# Shaping a minibinder against a bacterial histidine phosphatase family protein

A phenylalanine on a loop is the landmark of this site on a bacterial histidine phosphatase family protein. Both helices of the starting minibinder gather around its ring, while other side chains reach polar groups nearby. All structures and outcomes here are predicted from models of the two proteins together, and none is measured.

Target sequence: MHLIFVRHGDPDYVNDNVTEKGKKELELLAARTKDWNVDEVFVSPMGRADATARACLKNWNVKPQTVKWLREFDYRIKDDRGNDRIAWDWLPRDYFSEKKYADIKKWWSTKSMRSGNILRHYNEVCNGIDNILSCYDYSRVSPDMPVYNCFPHLTAEEAAVDTHLIPEQKDLDSKNIVFFCHLGVMFTILSHLTGISPVQLWQGFFVAPSSVTIVGAEERIPGEVAWRIQTMGDTSHLKAGGEKVSASGFYGSCLSY

Starting binder: MTKEEEKEKARQDTIMKLEHLARRLKELKAETGSGAQKKLLEAAHDKMVSNVLDFYKWRLEQI

In silico complex, binder last:
Amino acid sequence: MHLIFVRHGDPDYVNDNVTEKGKKELELLAARTKDWNVDEVFVSPMGRADATARACLKNWNVKPQTVKWLREFDYRIKDDRGNDRIAWDWLPRDYFSEKKYADIKKWWSTKSMRSGNILRHYNEVCNGIDNILSCYDYSRVSPDMPVYNCFPHLTAEEAAVDTHLIPEQKDLDSKNIVFFCHLGVMFTILSHLTGISPVQLWQGFFVAPSSVTIVGAEERIPGEVAWRIQTMGDTSHLKAGGEKVSASGFYGSCLSY
Amino acid sequence: MTKEEEKEKARQDTIMKLEHLARRLKELKAETGSGAQKKLLEAAHDKMVSNVLDFYKWRLEQI
Repeated sequence: MHLIFVRHGDPDYVNDNVTEKGKKELELLAARTKDWNVDEVFVSPMGRADATARACLKNWNVKPQTVKWLREFDYRIKDDRGNDRIAWDWLPRDYFSEKKYADIKKWWSTKSMRSGNILRHYNEVCNGIDNILSCYDYSRVSPDMPVYNCFPHLTAEEAAVDTHLIPEQKDLDSKNIVFFCHLGVMFTILSHLTGISPVQLWQGFFVAPSSVTIVGAEERIPGEVAWRIQTMGDTSHLKAGGEKVSASGFYGSCLSY
Repeated sequence: MTKEEEKEKARQDTIMKLEHLARRLKELKAETGSGAQKKLLEAAHDKMVSNVLDFYKWRLEQI
């Protein structure tokens, strides 16, 4: 099974839509994704993500579901100086000075993160993705164990082999699920799936507007799955169409060709 | 959401997961005549039910 995350096109935050540049990005994205085998689509309620989804949905025979917990993870905190910030918008010296932000069990327990009730908002996203995965027979082992149980993708004959392991490159559940959402909430979901602190993902990674991120289920032991990132922030459709990579949400430039 | 709404959401999520697992086990067992395969499916189901119940308890503690 694959989970596919699409960041919305170049944003017009004033109108909650995409820019004229964003419309060009969406045309190229729709052309790239035209022949994808898509089983379900989940969409953020925000207009810029909805516009991105609509461009791709023209080529798919799937009805989207609007999901409130896919909205941008733009919840506010008080930083160490008492200033209002978005939970993922830290100055580098401030977040590197706090060791708890590298700890999946403790990152939320700082005065700043507690000031915005960020753990409650984080858990809402985690519960939302786990509810979707449960519809596909994936059951999370525990809150602190980023491992899922499933019905084993082995026959009784295959399970009788001495190794009791899933073969490499075995064709597993072929379901492909697409999420149209935002930079912050995507890394919140990836934090839950991988066990990497959300602060480390928010601060250490950037994916451009219209980019594609792919996460695959890996079943090495029958009935146990870990989620691994196969592709992050891919913009090959922009290169193919000669469109520049947007640096929206990055305090610098993006390399594009 | 209120605390009461969060508790009701946790309950409804848990019921849906357990009902789904019961339906899926029945469907998958009906697809095989192998007793060994049925035992494999039953063991996986029981583990997943335990996970769902433990997760429900954890969610109530967070509320």

The landmark is Phe151. Residues numbered 120 or higher belong to the target, and all others named belong to the 63-residue binder. Each variant is made from the running best and compared with it.

1. What comes of glutamate in place of Asp13, which hydrogen-bonds to and rests against the target's Asn131? Predicted affinity increases, and the change is carried forward. Glu13 keeps the hydrogen bond but loses the packing, so the contacts do not explain the gain.

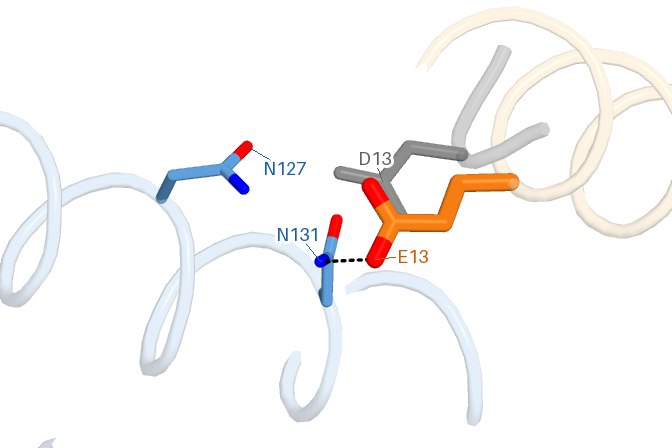
Glutamate (orange) in place of Asp13 (gray), with the target's Asn127 and Asn131 in blue. Throughout, dashed lines are the polar contacts of just the one model drawn; the discussion ignores those that don't recur across predictions.

2. On the second helix, Gln37 hydrogen-bonds to the backbone of Leu154 and Ala156. How does asparagine in place of Gln37 fare? It is expected to reduce affinity greatly, and no reliable binding arrangement emerges. The shorter amide may reach that backbone poorly in this version of the binder.

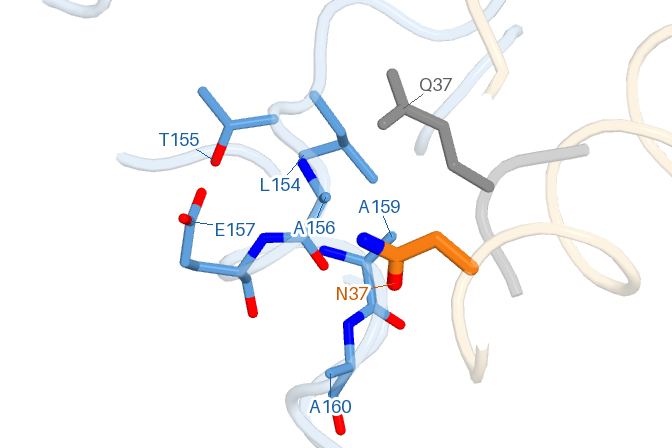
Asparagine in place of Gln37, overlaid on the earlier pose beside target Leu154, Thr155 and Ala156.

3. What happens with histidine in place of Leu41, which lies against Phe151? Predicted affinity decreases sharply. The binder has no well-defined position, perhaps because a polar ring suits phenylalanine less well than leucine's hydrocarbon does.

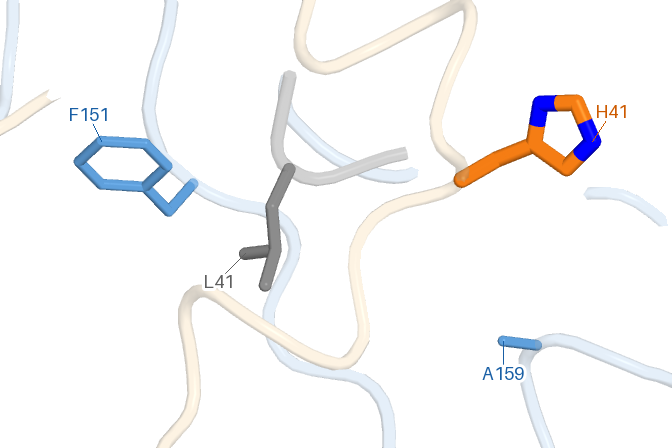
Histidine in place of Leu41, overlaid on the earlier pose near target Phe151.

4. Glu6 forms a salt bridge with Arg120, and Arg24 with Asp137. Arg24 and Leu28 touch Phe151, while Lys47 grazes Asn149. What follows from tryptophan in place of Glu6, histidine in place of Arg24, glycine in place of Leu28 and tyrosine in place of Lys47? The set is expected to reduce affinity severely, and it yields no dependable complex. Losing salt bridges and cover for Phe151 is a plausible cause, though no single change can be blamed.

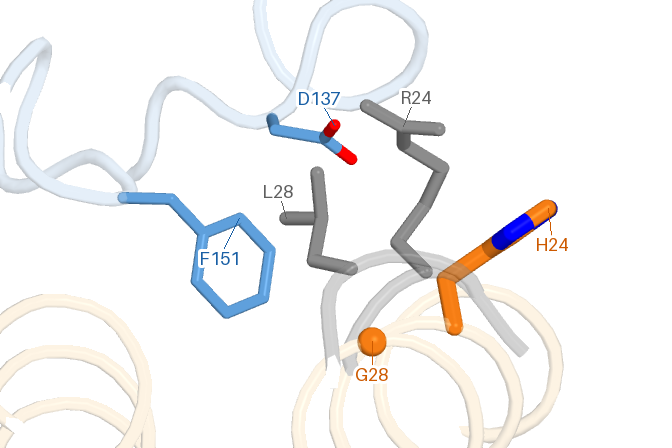
Histidine in place of Arg24 and glycine in place of Leu28, overlaid near target Asp137 and Phe151.

5. Met48 lies across Ser139, Asn149, Cys150 and Phe151, and Trp58 meets Pro143. What about asparagine in place of Met48 and serine in place of Trp58, plus, beside Phe151, histidine in place of Arg24 and tyrosine in place of Leu28? Predicted affinity decreases steeply, leaving the binder's placement uncertain. Trading large nonpolar surfaces for small polar groups may contribute.

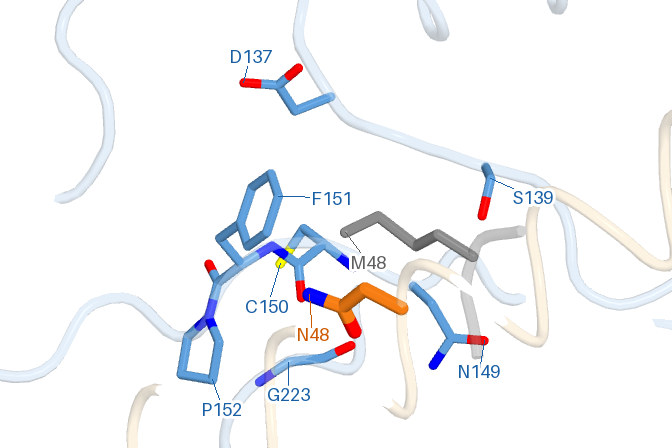
Asparagine in place of Met48, overlaid near target Ser139, Asn149, Cys150 and Phe151.

6. Lys47 only brushes Asn149. What does serine in place of Lys47 do? It is expected to reduce affinity greatly, with no convincing fit to the target. So faint an original contact does not explain the loss.

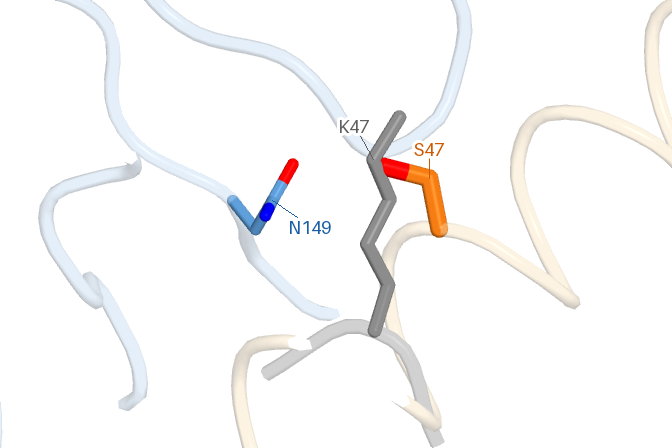
Serine in place of Lys47, beside target Asn149.

7. Leu21, on the first helix, touches Phe151, and Gln37 bonds to the backbone of Leu154 and Ala156. How do tyrosine in place of Leu21 and asparagine in place of Gln37 fare together? Predicted affinity increases, and both join the running best. Tyr21 hydrogen-bonds to Ser134 and lies against Ser134, Asp137 and Ser139, while Asn37 touches Thr155 and keeps the Ala156 bond. Elsewhere, Met48 reaches Asp137, Asn51 bonds to the Ser139 backbone and Phe55 meets Ser142. Only Tyr21 separates this from variant 2, so its ring and hydroxyl probably anchor the binder well enough to accommodate Asn37.

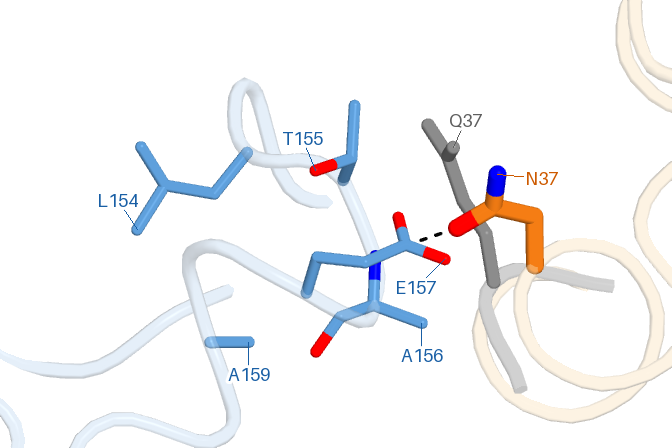
Asparagine in place of Gln37, beside target Leu154, Thr155 and Ala156.

8. Glu6 pairs with Arg120, Tyr21 bonds to Ser134, Leu25 touches Phe151, and Ala44 meets Phe151 and Pro152. What results from lysine in place of Glu6, methionine in place of Tyr21, isoleucine in place of Leu25 and valine in place of Ala44? Predicted affinity decreases markedly, and the complex is unresolved. Repulsion from Arg120, the missing hydroxyl or crowding at Phe151 could each contribute.

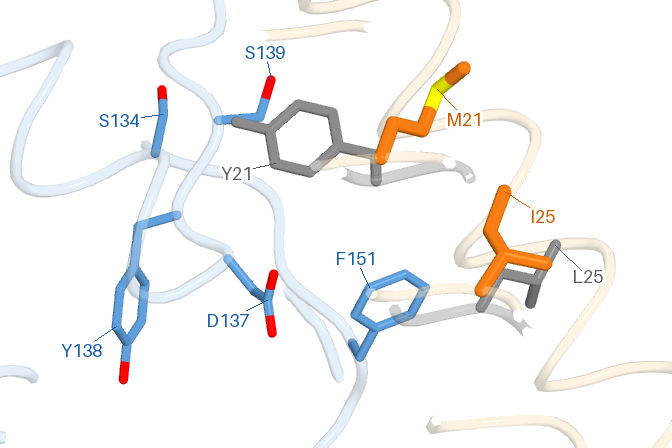
Methionine in place of Tyr21 and isoleucine in place of Leu25, overlaid near target Ser134, Asp137 and Phe151.

9. His45 touches Phe151, Phe55 rests on Arg140, Ser142 and Pro143, and Lys39 and Ser50 have no lasting target contact. What about glutamate in place of Lys39, tyrosine in place of His45, alanine in place of Ser50 and aspartate in place of Phe55? The combination is expected to enhance affinity, and all four are kept. Tyr45 lies against Phe151, the other three make no persistent contact, and Trp58 gains Asn123. Better aromatic packing or a helix steadied by alanine might be responsible, but neither is tested alone.

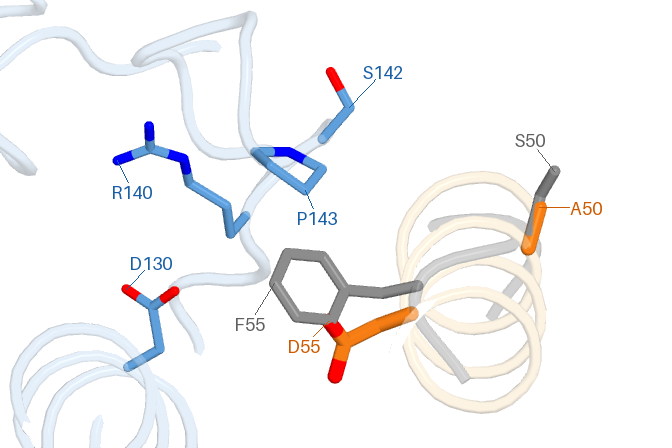
Aspartate in place of Phe55 and alanine in place of Ser50, with target Arg140, Ser142 and Pro143.

10. Arg24 pairs with Asp137 and joins Leu28 and Tyr45 around Phe151, while Val52 skims Ser139. What happens with lysine in place of Arg24, asparagine in place of Leu28, leucine in place of Tyr45 and alanine in place of Val52? Predicted affinity decreases sharply. No trustworthy arrangement appears, possibly because several sides of the pocket around Phe151 change at once.

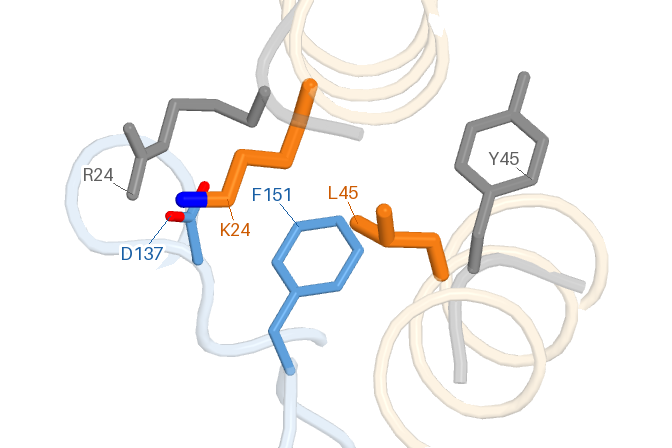
Lysine in place of Arg24 and leucine in place of Tyr45, overlaid near target Asp137 and Phe151.

11. Leu25 touches Phe151, Asn37 bonds to Ala156, Asn51 bonds to Asn149 and the Ser139 backbone, and Trp58 meets Asn123 and Pro143. How do phenylalanine in place of Leu25, aspartate in place of both Asn37 and Asn51, and phenylalanine in place of Trp58 fare? They are expected to reduce affinity greatly. Phe25 and Asp37 retain their partners, but Asp51 loses Ser139 and Arg140, and Phe58 loses Asn123. Tyr21 gains a bond to the Tyr138 backbone, while bonds from Met48 to Ser139 and from Glu13 and Arg59 to Asn127 disappear. The thinner hydrogen-bond network may explain the decline.

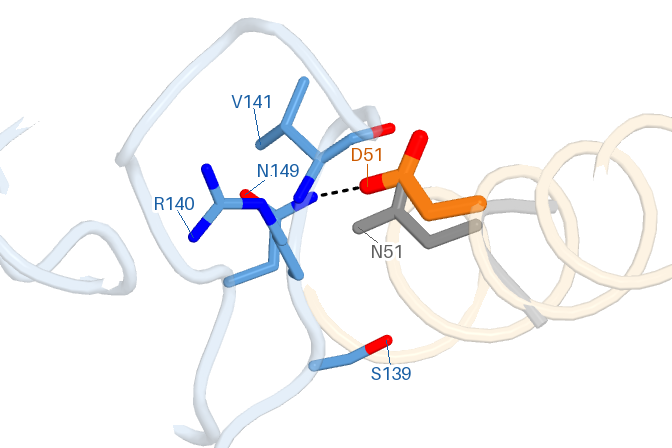
Aspartate in place of Asn51, among target Ser139, Arg140, Val141 and Asn149.

12. Asn51 also rests on Arg140 and Val141, and Arg59 hydrogen-bonds to Asn127. What comes of aspartate in place of Asn51 with glutamine in place of Arg59? Predicted affinity decreases steeply. Asp51 bonds to Ser139 and Asn149, but the backbone bonds linking Ser139 to positions 48 and 51 are gone, and Gln59 hardly reaches Asn127. Both aspartate variants suggest that position 51 needs an amide's hydrogen-bond donor, though neither isolates the change.

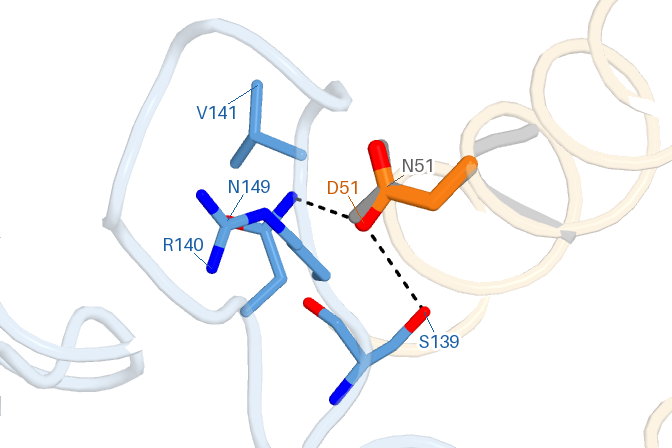
Aspartate in place of Asn51, with target Ser139, Arg140, Val141 and Asn149.

13. What does lysine in place of Ala44, which sits against Phe151, do? It is expected to reduce affinity severely, and the binder finds no clear seat. A long, charged side chain probably cannot fit where a methyl group meets the ring.

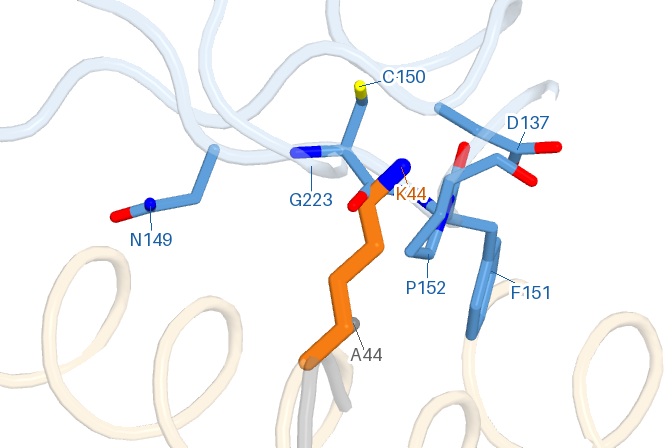
Lysine in place of Ala44, overlaid near target Cys150, Phe151 and Pro152.

14. Tyr21 lies on Ser134, Asp137 and Ser139, Leu28 on Phe151 and Leu40 on Pro152, while Asn37 bonds to Ala156. What follows from lysine in place of Tyr21, tryptophan in place of Leu28, glutamine in place of Asn37 and methionine in place of Leu40? Predicted affinity decreases greatly. Lys21 bonds to Ser134 and Ser139 without the ring's packing, and Gln37 has no stable partner. Trp28 adds His153 and Met40 keeps Pro152, but Tyr45 leaves Phe151, and Met48 loses Asp137 and its Ser139 bond. These scattered losses seem to outweigh the additions.

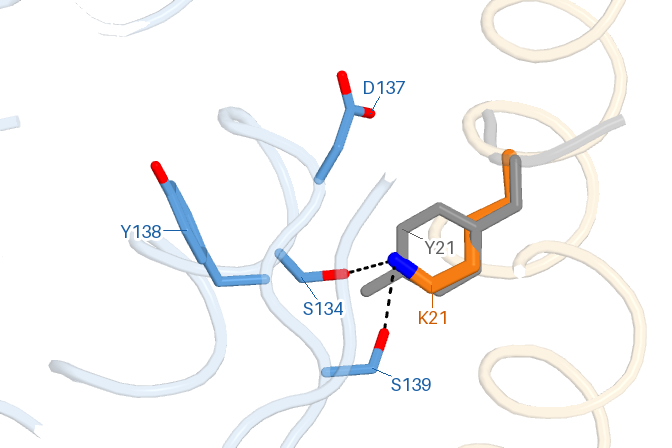
Lysine in place of Tyr21, beside target Ser134, Asp137, Tyr138 and Ser139.

15. What about proline in place of Glu6, the partner of Arg120, with valine in place of Leu41, which touches Phe151? The pair is expected to reduce affinity. Val41 still meets Phe151, but the salt bridge is gone. That loss, or the poor fit of proline and valine in helices, may be the cause.

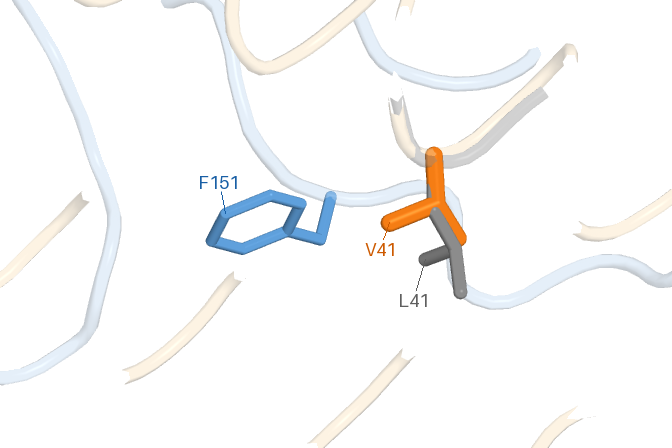
Valine in place of Leu41, beside target Phe151.

The best design overall is variant 9, with predicted affinity far above that of the start. It carries Glu13, Tyr21, Asn37, Glu39, Tyr45, Ala50 and Asp55, and its interface is modelled with confidence.

Final binder: MTKEEEKEKARQETIMKLEHYARRLKELKAETGSGANKELLEAAYDKMVANVLDDYKWRLEQI

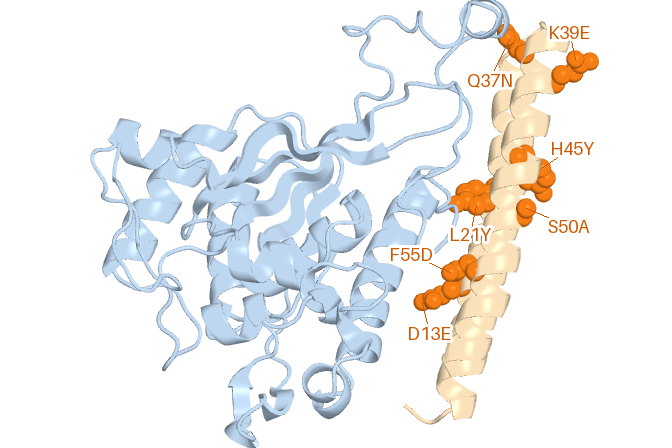
The final complex, with the target pale blue, the binder pale orange and side chains that differ from the start as orange spheres.

The predictions favor a snug, largely nonpolar pocket for the target's Phe151, built from Leu25, Leu28, Leu41, Tyr45, Met48 and a small residue at position 44. Around it, they favor tyrosine at 21 against Ser134, asparagine at 51 for the Ser139 backbone, and salt bridges from Glu6 to Arg120 and from Arg24 to Asp137. Glu13, Asn37 and Arg59 supply outer hydrogen bonds, and Trp58 covers Pro143. Many of these preferences rest on grouped changes. The clearest things to avoid, from single changes, are histidine at 41, lysine at 44, serine at 47, and shortening Gln37 without Tyr21 present.